The target is a bacterial protein with a 4Fe-4S ferredoxin-type domain, a fold known for holding iron-sulfur clusters. The site in question spans short helical stretches and cysteine-rich loops, with nonpolar and polar residues side by side.

Target sequence: MAGKIIINTERCKGCGLCVVVCPKNTIVVSENSNSIGYFPAKANNNDCTGCGACAIICPEAIIEVLRDDSGNVEILIETREEGEQGVIKEKK

The starting binder is an antibody Fv: VH: QVQLVQSGAEVKKPGSSVKVSCKASGYTFRISTIEWVRQAPGQGLEWMGIILAVNGYTDYNQRFKGRVTITADESTSTAYMELSSLRSEDTAVYYCARSDYYYRRALGLWGQGTLVTVSS VL: DIVMTQTPLSLSVTPGQPASISCRSSQSLVNGNGFTKLHWYLQKPGQSPQLLIYEGSKRASGVPDRFSGSGSGTDFTLKISRVEAEDVGVYYCMQNRGDSSTFGQGTKLEIK

Predicted complex (target, then binder):
Amino acid sequence: MAGKIIINTERCKGCGLCVVVCPKNTIVVSENSNSIGYFPAKANNNDCTGCGACAIICPEAIIEVLRDDSGNVEILIETREEGEQGVIKEKK
Amino acid sequence: QVQLVQSGAEVKKPGSSVKVSCKASGYTFRISTIEWVRQAPGQGLEWMGIILAVNGYTDYNQRFKGRVTITADESTSTAYMELSSLRSEDTAVYYCARSDYYYRRALGLWGQGTLVTVSS
Amino acid sequence: DIVMTQTPLSLSVTPGQPASISCRSSQSLVNGNGFTKLHWYLQKPGQSPQLLIYEGSKRASGVPDRFSGSGSGTDFTLKISRVEAEDVGVYYCMQNRGDSSTFGQGTKLEIK
Repeated sequence: MAGKIIINTERCKGCGLCVVVCPKNTIVVSENSNSIGYFPAKANNNDCTGCGACAIICPEAIIEVLRDDSGNVEILIETREEGEQGVIKEKK
Repeated sequence: QVQLVQSGAEVKKPGSSVKVSCKASGYTFRISTIEWVRQAPGQGLEWMGIILAVNGYTDYNQRFKGRVTITADESTSTAYMELSSLRSEDTAVYYCARSDYYYRRALGLWGQGTLVTVSS
Repeated sequence: DIVMTQTPLSLSVTPGQPASISCRSSQSLVNGNGFTKLHWYLQKPGQSPQLLIYEGSKRASGVPDRFSGSGSGTDFTLKISRVEAEDVGVYYCMQNRGDSSTFGQGTKLEIK
């Protein structure tokens, strides 16, 4: 696995754009609604490459992409504020 | 109409580079993916790499050892594949193809192919 | 890389008779969400490849229902219930689960 994604499912409004752009089909629509009444996206990270397409396209900026555990990269996990664009962060 | 139109045939000398274009029309380029596949004369299909139009992310078949570069220009809806340090074994028809969610990332739309001949 | 093995490499079929092509992968082609990442293409003489079957069993738009795909995991089959002259060409299976996509070697179908 080269990457992982984290979706804030409780803030997801279910637009499906991340599902559409994922080249590995690692994101699907959940069968269960969240507390605000939407069916959010959810990820299975087994096949994720860390490409970042899902974070770029997300209108709610609620997806964080983590690049894998290469020897020279420290992976950061970050919670997004509403309205911010998703980003890929690496620490050397 | 939905199509991928590739640049014309090329004849190249060993050691040079070739850059093949693939112009998309009739669909939303940003949310789709272009993949490159080649076929040497009388041979099967060989996957070369992928570009995601949304952010320019690429991934390559390691068999090419860094000789391939795939790029895209969203403003013209065109993808490019450049193969450097050409050898006679690189003589092939080069295809671009689109993968999208509709066919769950199978290659549903193909360009017409570009013959690249490398002769010494 | 995931190795894709097709059998047979060529076959000759009387018009109206069935044909069957096998494809085996070196690893499972079912991803973490249960999608089968195995697809079938036909390349007719002088043409670009065209998609026939995606996800092992689903026909692409415009593909006649005499084409069907089946299988699971590592073993997949493409069947043509009644071969027609227009079915001549080379059939390829392809996987796109691995880091690189890979194709089988191809199966050339000819009419007797």

H: and L: mark the binder's heavy and light chains, and residues without a prefix belong to the target. Numbering runs sequentially along each chain and follows no antibody scheme. Every structure and outcome here is computed, and none is measured. Each mutant is built on the current lead, the best design so far, and compared with it.

The first mutant combines H:Y101V with L:G32Y. In the starting design, H:Y101 of CDR-H3 rests against V19 and V20, while L:G32 of CDR-L1 hydrogen-bonds through its backbone to N44 and D47. The pair is predicted to diminish binding. The complex cannot be modelled with confidence, so there are no new contacts to inspect, and either mutation could be responsible.

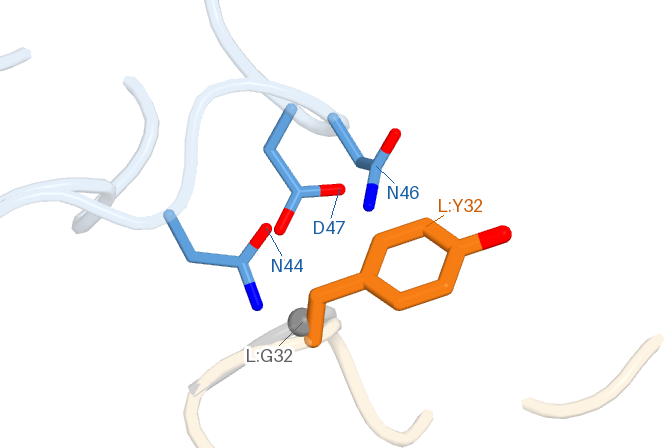
L:G32Y beside N44, N46 and D47, with the old side chain in gray, the new one in orange and target residues in blue. In every panel, a dashed line is a polar contact in that particular model; a bond that most other predictions lack is treated as absent in the text.

H:N55T changes a CDR-H2 asparagine that hydrogen-bonds to the backbone of C51 and touches I56. This mutation is predicted to diminish binding. Threonine lies against A53 and I56 but makes no bond to C51, and neighboring H:V54 loses its contact with A53. The branched side chain probably cannot place its hydroxyl where the asparagine amide sits.

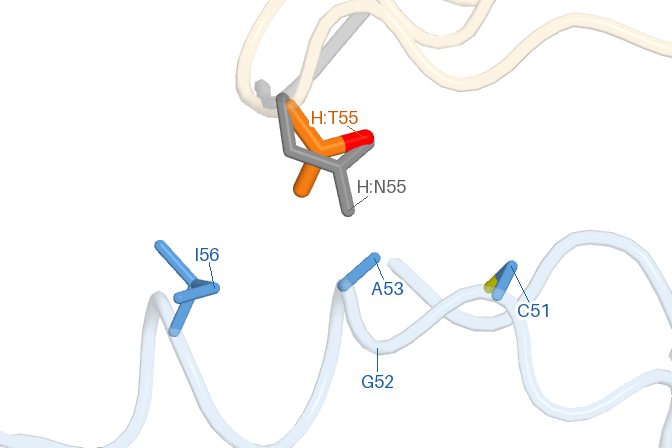
H:N55T with C51, G52, A53 and I56.

Next, H:R104N replaces a CDR-H3 arginine that only grazes N25, and L:G32S adds a small side chain to the glycine bonded to N44 and D47. Predicted binding is about the same. H:N104 hydrogen-bonds to N25, while L:S32 keeps the backbone bonds, touches N44 and N46, and adds a bond to D47. Polar groups must give up water to pair with each other, which may be why these additions bring no net gain.

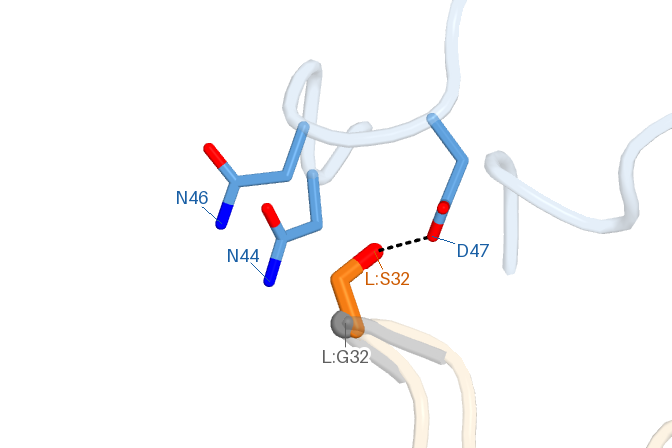
L:G32S near N44, N46 and D47.

H:Y101W enlarges the ring that lies on V19 and V20, and L:G32Q puts a long amide on the glycine facing N44 and D47. Together they are predicted to diminish binding sharply. No reliable placement of the binder emerges. Crowding is plausible, since both residues grow, but their effects cannot be separated.

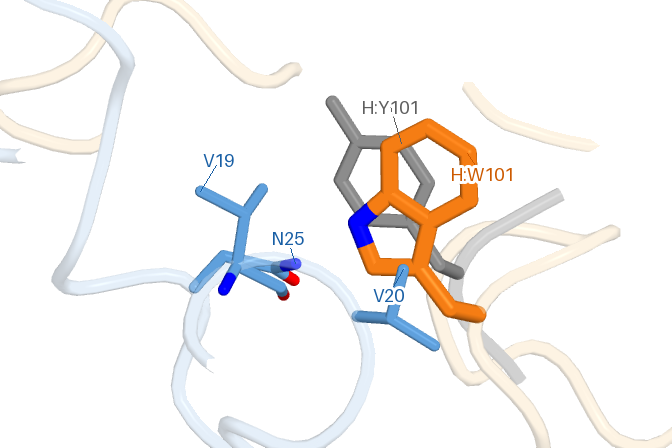
H:Y101W with V19, V20 and N25.

L:N31F swaps in a phenyl ring for the CDR-L1 asparagine that hydrogen-bonds to the backbones of K24 and N25. On its own, it is predicted to diminish binding greatly. The modelled complex is too uncertain to read, but the chemistry suggests a cause: phenylalanine is bulkier, and its ring cannot replace the amide's hydrogen bonds.

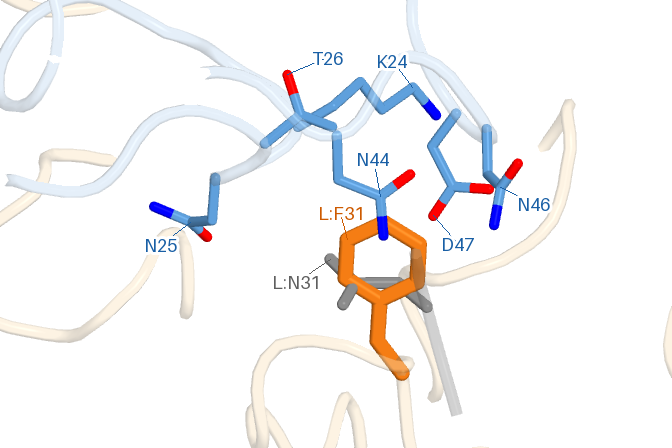
L:N31F among K24, N25, T26, N44, N46 and D47.

In CDR-H2, H:Y57W exchanges the tyrosine lying against C51 for tryptophan. Binding is predicted to hold steady. The larger ring reaches P23 and T49 as well as C51, but H:L52 trades C51 for A53, and H:I31 of CDR-H1 loses V21. The contacts seem to be redistributed without being improved.

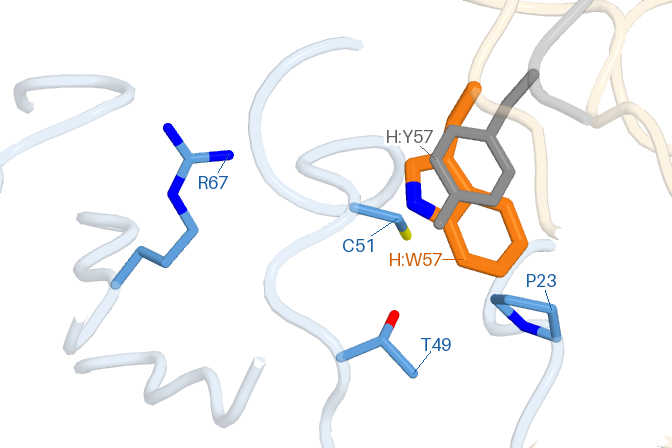
H:Y57W with P23, T49, C51 and R67.

H:V54I lengthens the CDR-H2 valine that sits on A53 and I56, while L:N31E puts an acid in place of the amide bonded to K24 and N25. This mutant is predicted to diminish binding severely, and it yields no trustworthy structure. A charged glutamate side chain cannot donate a hydrogen bond, so trouble at L:31 would fit the phenylalanine result, although H:V54I may contribute.

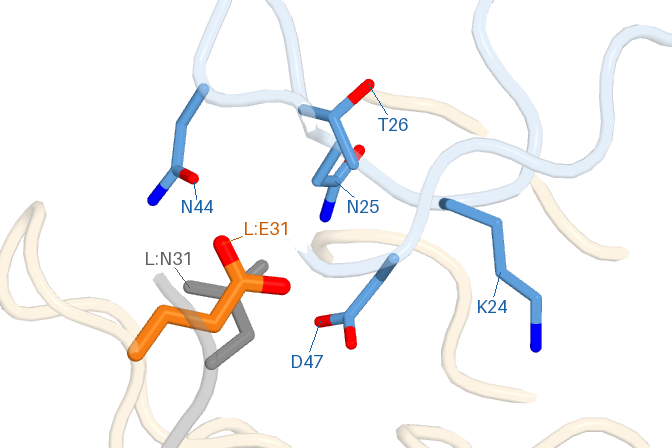
L:N31E beside K24, N25, T26, N44 and D47.

H:R104Y and L:R97N remove two arginines, the first brushing N25 and the second, in CDR-L3, forming a salt bridge with D47. The prediction is essentially unchanged. H:Y104 still only skims N25, and L:N97 has no consistent partner. The salt bridge appears dispensable, at least alongside this tyrosine.

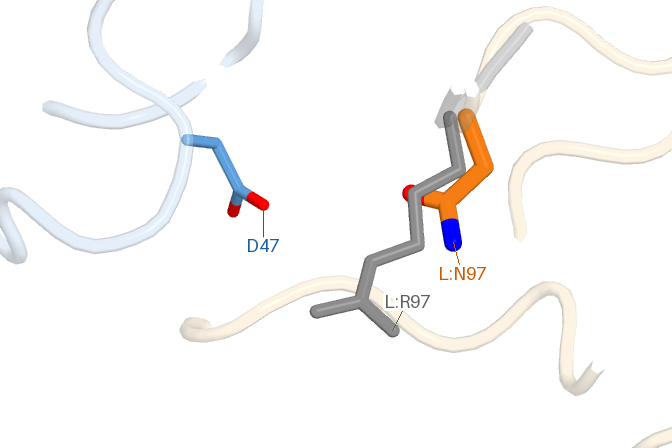
L:R97N and the target's D47.

L:K37Y replaces a CDR-L1 lysine that hydrogen-bonds to N25. It leaves predicted binding about level. The tyrosine touches K24 and D47, bonding to D47 and to the K24 backbone, and H:R104 and L:N96 gain backbone bonds to N25 and K24, respectively. However, L:N31 loses its bond to K24, and L:G32 loses those to N44 and D47. The gains and losses probably cancel.

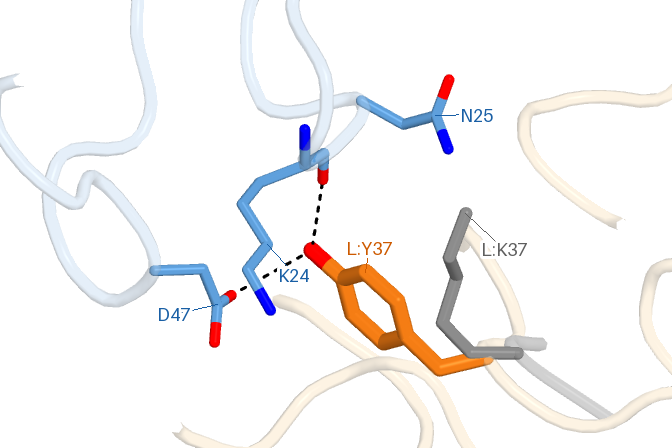
L:K37Y with K24, N25 and D47.

H:L52Y and H:N55M both alter CDR-H2, where the leucine nestles against P23 and C51, and the asparagine bonds to the C51 backbone and touches I56. The combination is predicted to diminish binding by a wide margin. Without a dependable model, the cause is a guess: tyrosine may not fit, and methionine lacks the amide. The starting design is still the current lead.

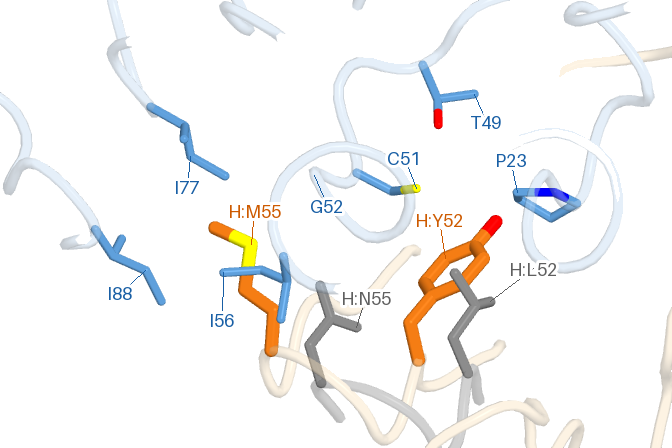
H:L52Y and H:N55M with target residues including P23, T49, C51, G52 and I56.

H:Y102D changes a CDR-H3 residue with no lasting target contact, and L:K37M replaces the lysine bonded to N25 with an uncharged chain of similar shape. This pair is predicted to boost binding and becomes the current lead. L:M37 now lies against N25, as does H:R104, while H:D102 finds no steady partner. Methionine may be easier to bury than lysine, and both mutations lower the binder's net charge, but neither is tested alone.

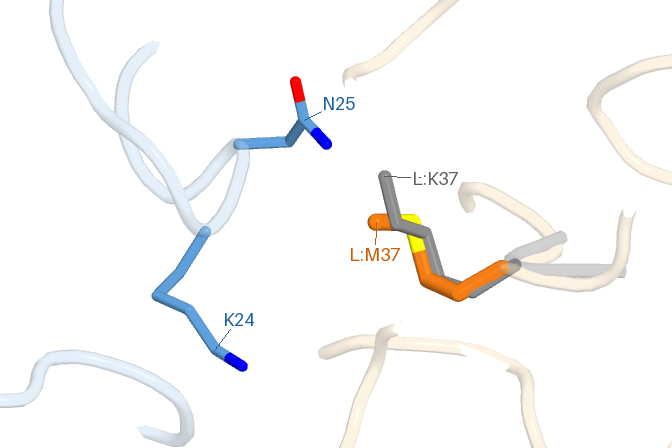
L:K37M next to K24 and N25.

On that background, H:R105Y replaces the CDR-H3 arginine that hydrogen-bonds to the backbones of V20, V21 and C22 and leans on V21 and P23. The mutation is predicted to boost binding, so it is carried forward. Tyrosine keeps the bonds to V20 and V21 and settles against C22 and P23. A rigid ring with a polar tip may suit this largely nonpolar stretch better than a flexible, charged chain.

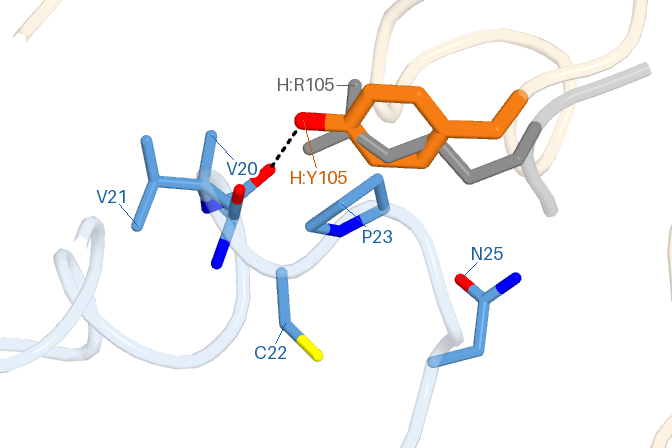
H:R105Y with V20, V21, C22, P23 and N25.

H:N55Y and L:G32H put rings in place of the asparagine bonded to C51 and the glycine bonded to N44 and D47. The mutant is predicted to diminish binding relative to the current lead. Those bonds survive, H:Y55 covers C51, G52 and I56, and L:H32 touches N44, N46 and D47 with an extra bond to D47. L:M37 also gains contact with K24 and N25, though L:R97 loses a backbone bond to K24. Such a gain in contacts does not readily explain the decline.

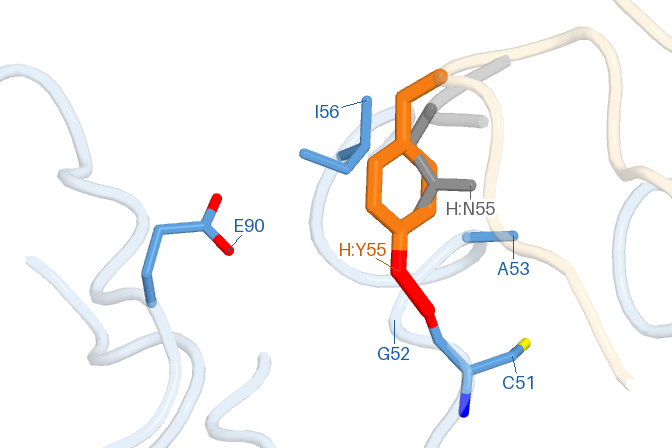
H:N55Y near C51, G52, A53, I56 and E90.

L:G56A adds a methyl group to a CDR-L2 glycine that makes no regular contact with the target. No real change in binding is predicted, and the mutation is not kept. Alanine also stays clear of the target, which probably accounts for the result.

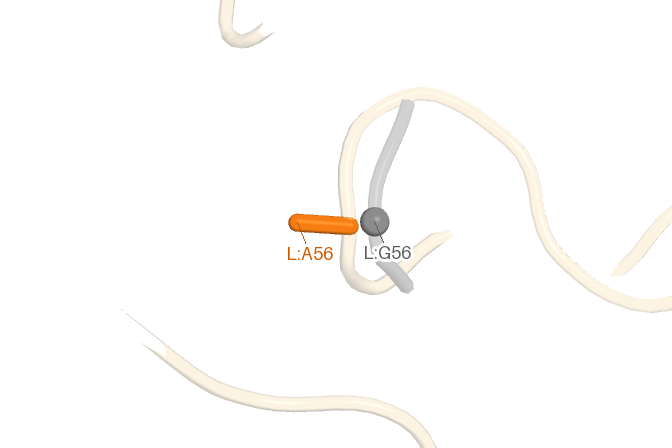
L:G56A, with no target residue close enough to draw.

Another mutant pairs L:G56A, away from the interface, with H:Y105G, which removes the ring that bonds to V20 and V21 and rests on C22 and P23. It is predicted to diminish binding. H:G105 merely grazes N25, and although L:M37 gains contact with N25, H:R104 loses its backbone bond there and L:N31 loses its bond to K24. Since L:G56A is neutral alone, the missing tyrosine is the likely cause.

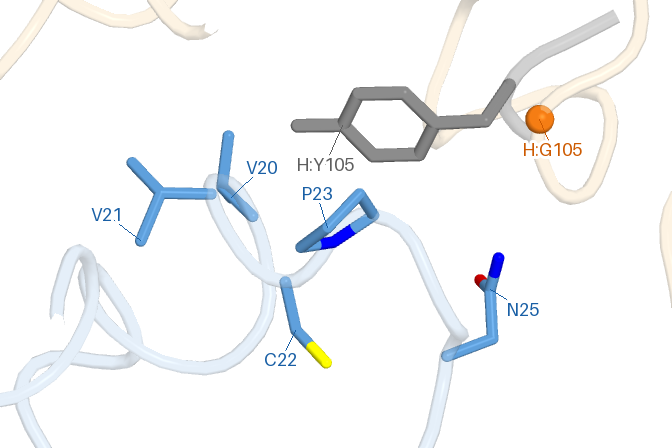
H:Y105G with V20, V21, C22, P23 and N25.

H:S99G and H:Y101N shrink two CDR-H3 residues, a serine with no stable target contact and the tyrosine on V19 and V20. Together they are predicted to boost binding, and both join the current lead. H:G99 stays off the target and H:N101 touches only V20, while H:Y105 now presses against V21 and L:M37 against N25. The smaller residues may let the loop seat better, but the credit cannot be assigned to either one.

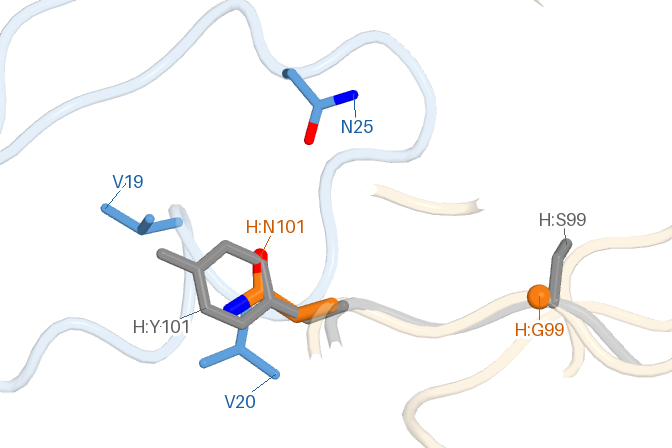
H:S99G and H:Y101N with V19, V20 and N25.

The best design overall carries H:S99G, H:Y101N, H:Y102D, H:R105Y and L:K37M. Its modelled interface is confident, and the set is predicted to boost binding greatly over the start.

Final sequence: VH: QVQLVQSGAEVKKPGSSVKVSCKASGYTFRISTIEWVRQAPGQGLEWMGIILAVNGYTDYNQRFKGRVTITADESTSTAYMELSSLRSEDTAVYYCARGDNDYRYALGLWGQGTLVTVSS VL: DIVMTQTPLSLSVTPGQPASISCRSSQSLVNGNGFTMLHWYLQKPGQSPQLLIYEGSKRASGVPDRFSGSGSGTDFTLKISRVEAEDVGVYYCMQNRGDSSTFGQGTKLEIK

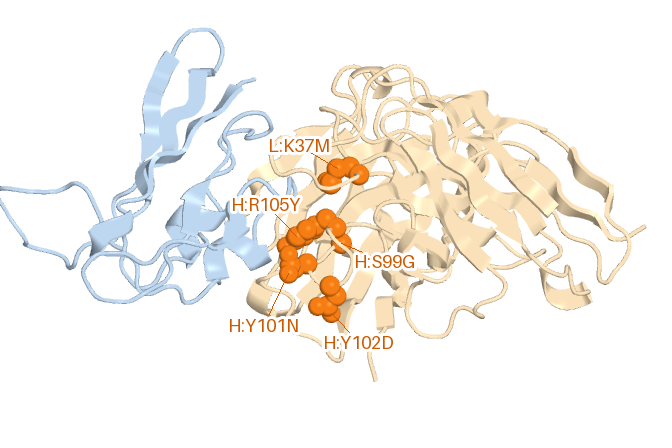
The final complex, with the target in pale blue, the binder in pale orange and side chains that differ from the start as orange spheres.

What does this target want from a binder? Along V20 to P23, the predictions favor a ring that can also hydrogen-bond to backbone: tyrosine at H:105 beats both arginine and glycine. They also favor glycine at H:99 together with asparagine at H:101, and methionine at L:37, against N25, together with aspartate at H:102.

Where the target offers its backbone, the predictions favor short amides, namely L:N31 at K24 and N25, and H:N55 at C51. Nonpolar contacts from H:L52, H:V54 and an aromatic ring at H:57 cover P23, C51, A53 and I56. L:N33, L:F35 and L:G98 add contacts between K24 and V28, though their preferences are untested.

The changes to avoid are replacing L:N31 or H:N55 and stripping the side chain from H:105. It also looks prudent to keep H:L52 and a small glycine or serine at L:32, although larger residues there are tested only in pairs. Extra contacts alone are a poor guide, since several mutants add them with no gain in predicted binding.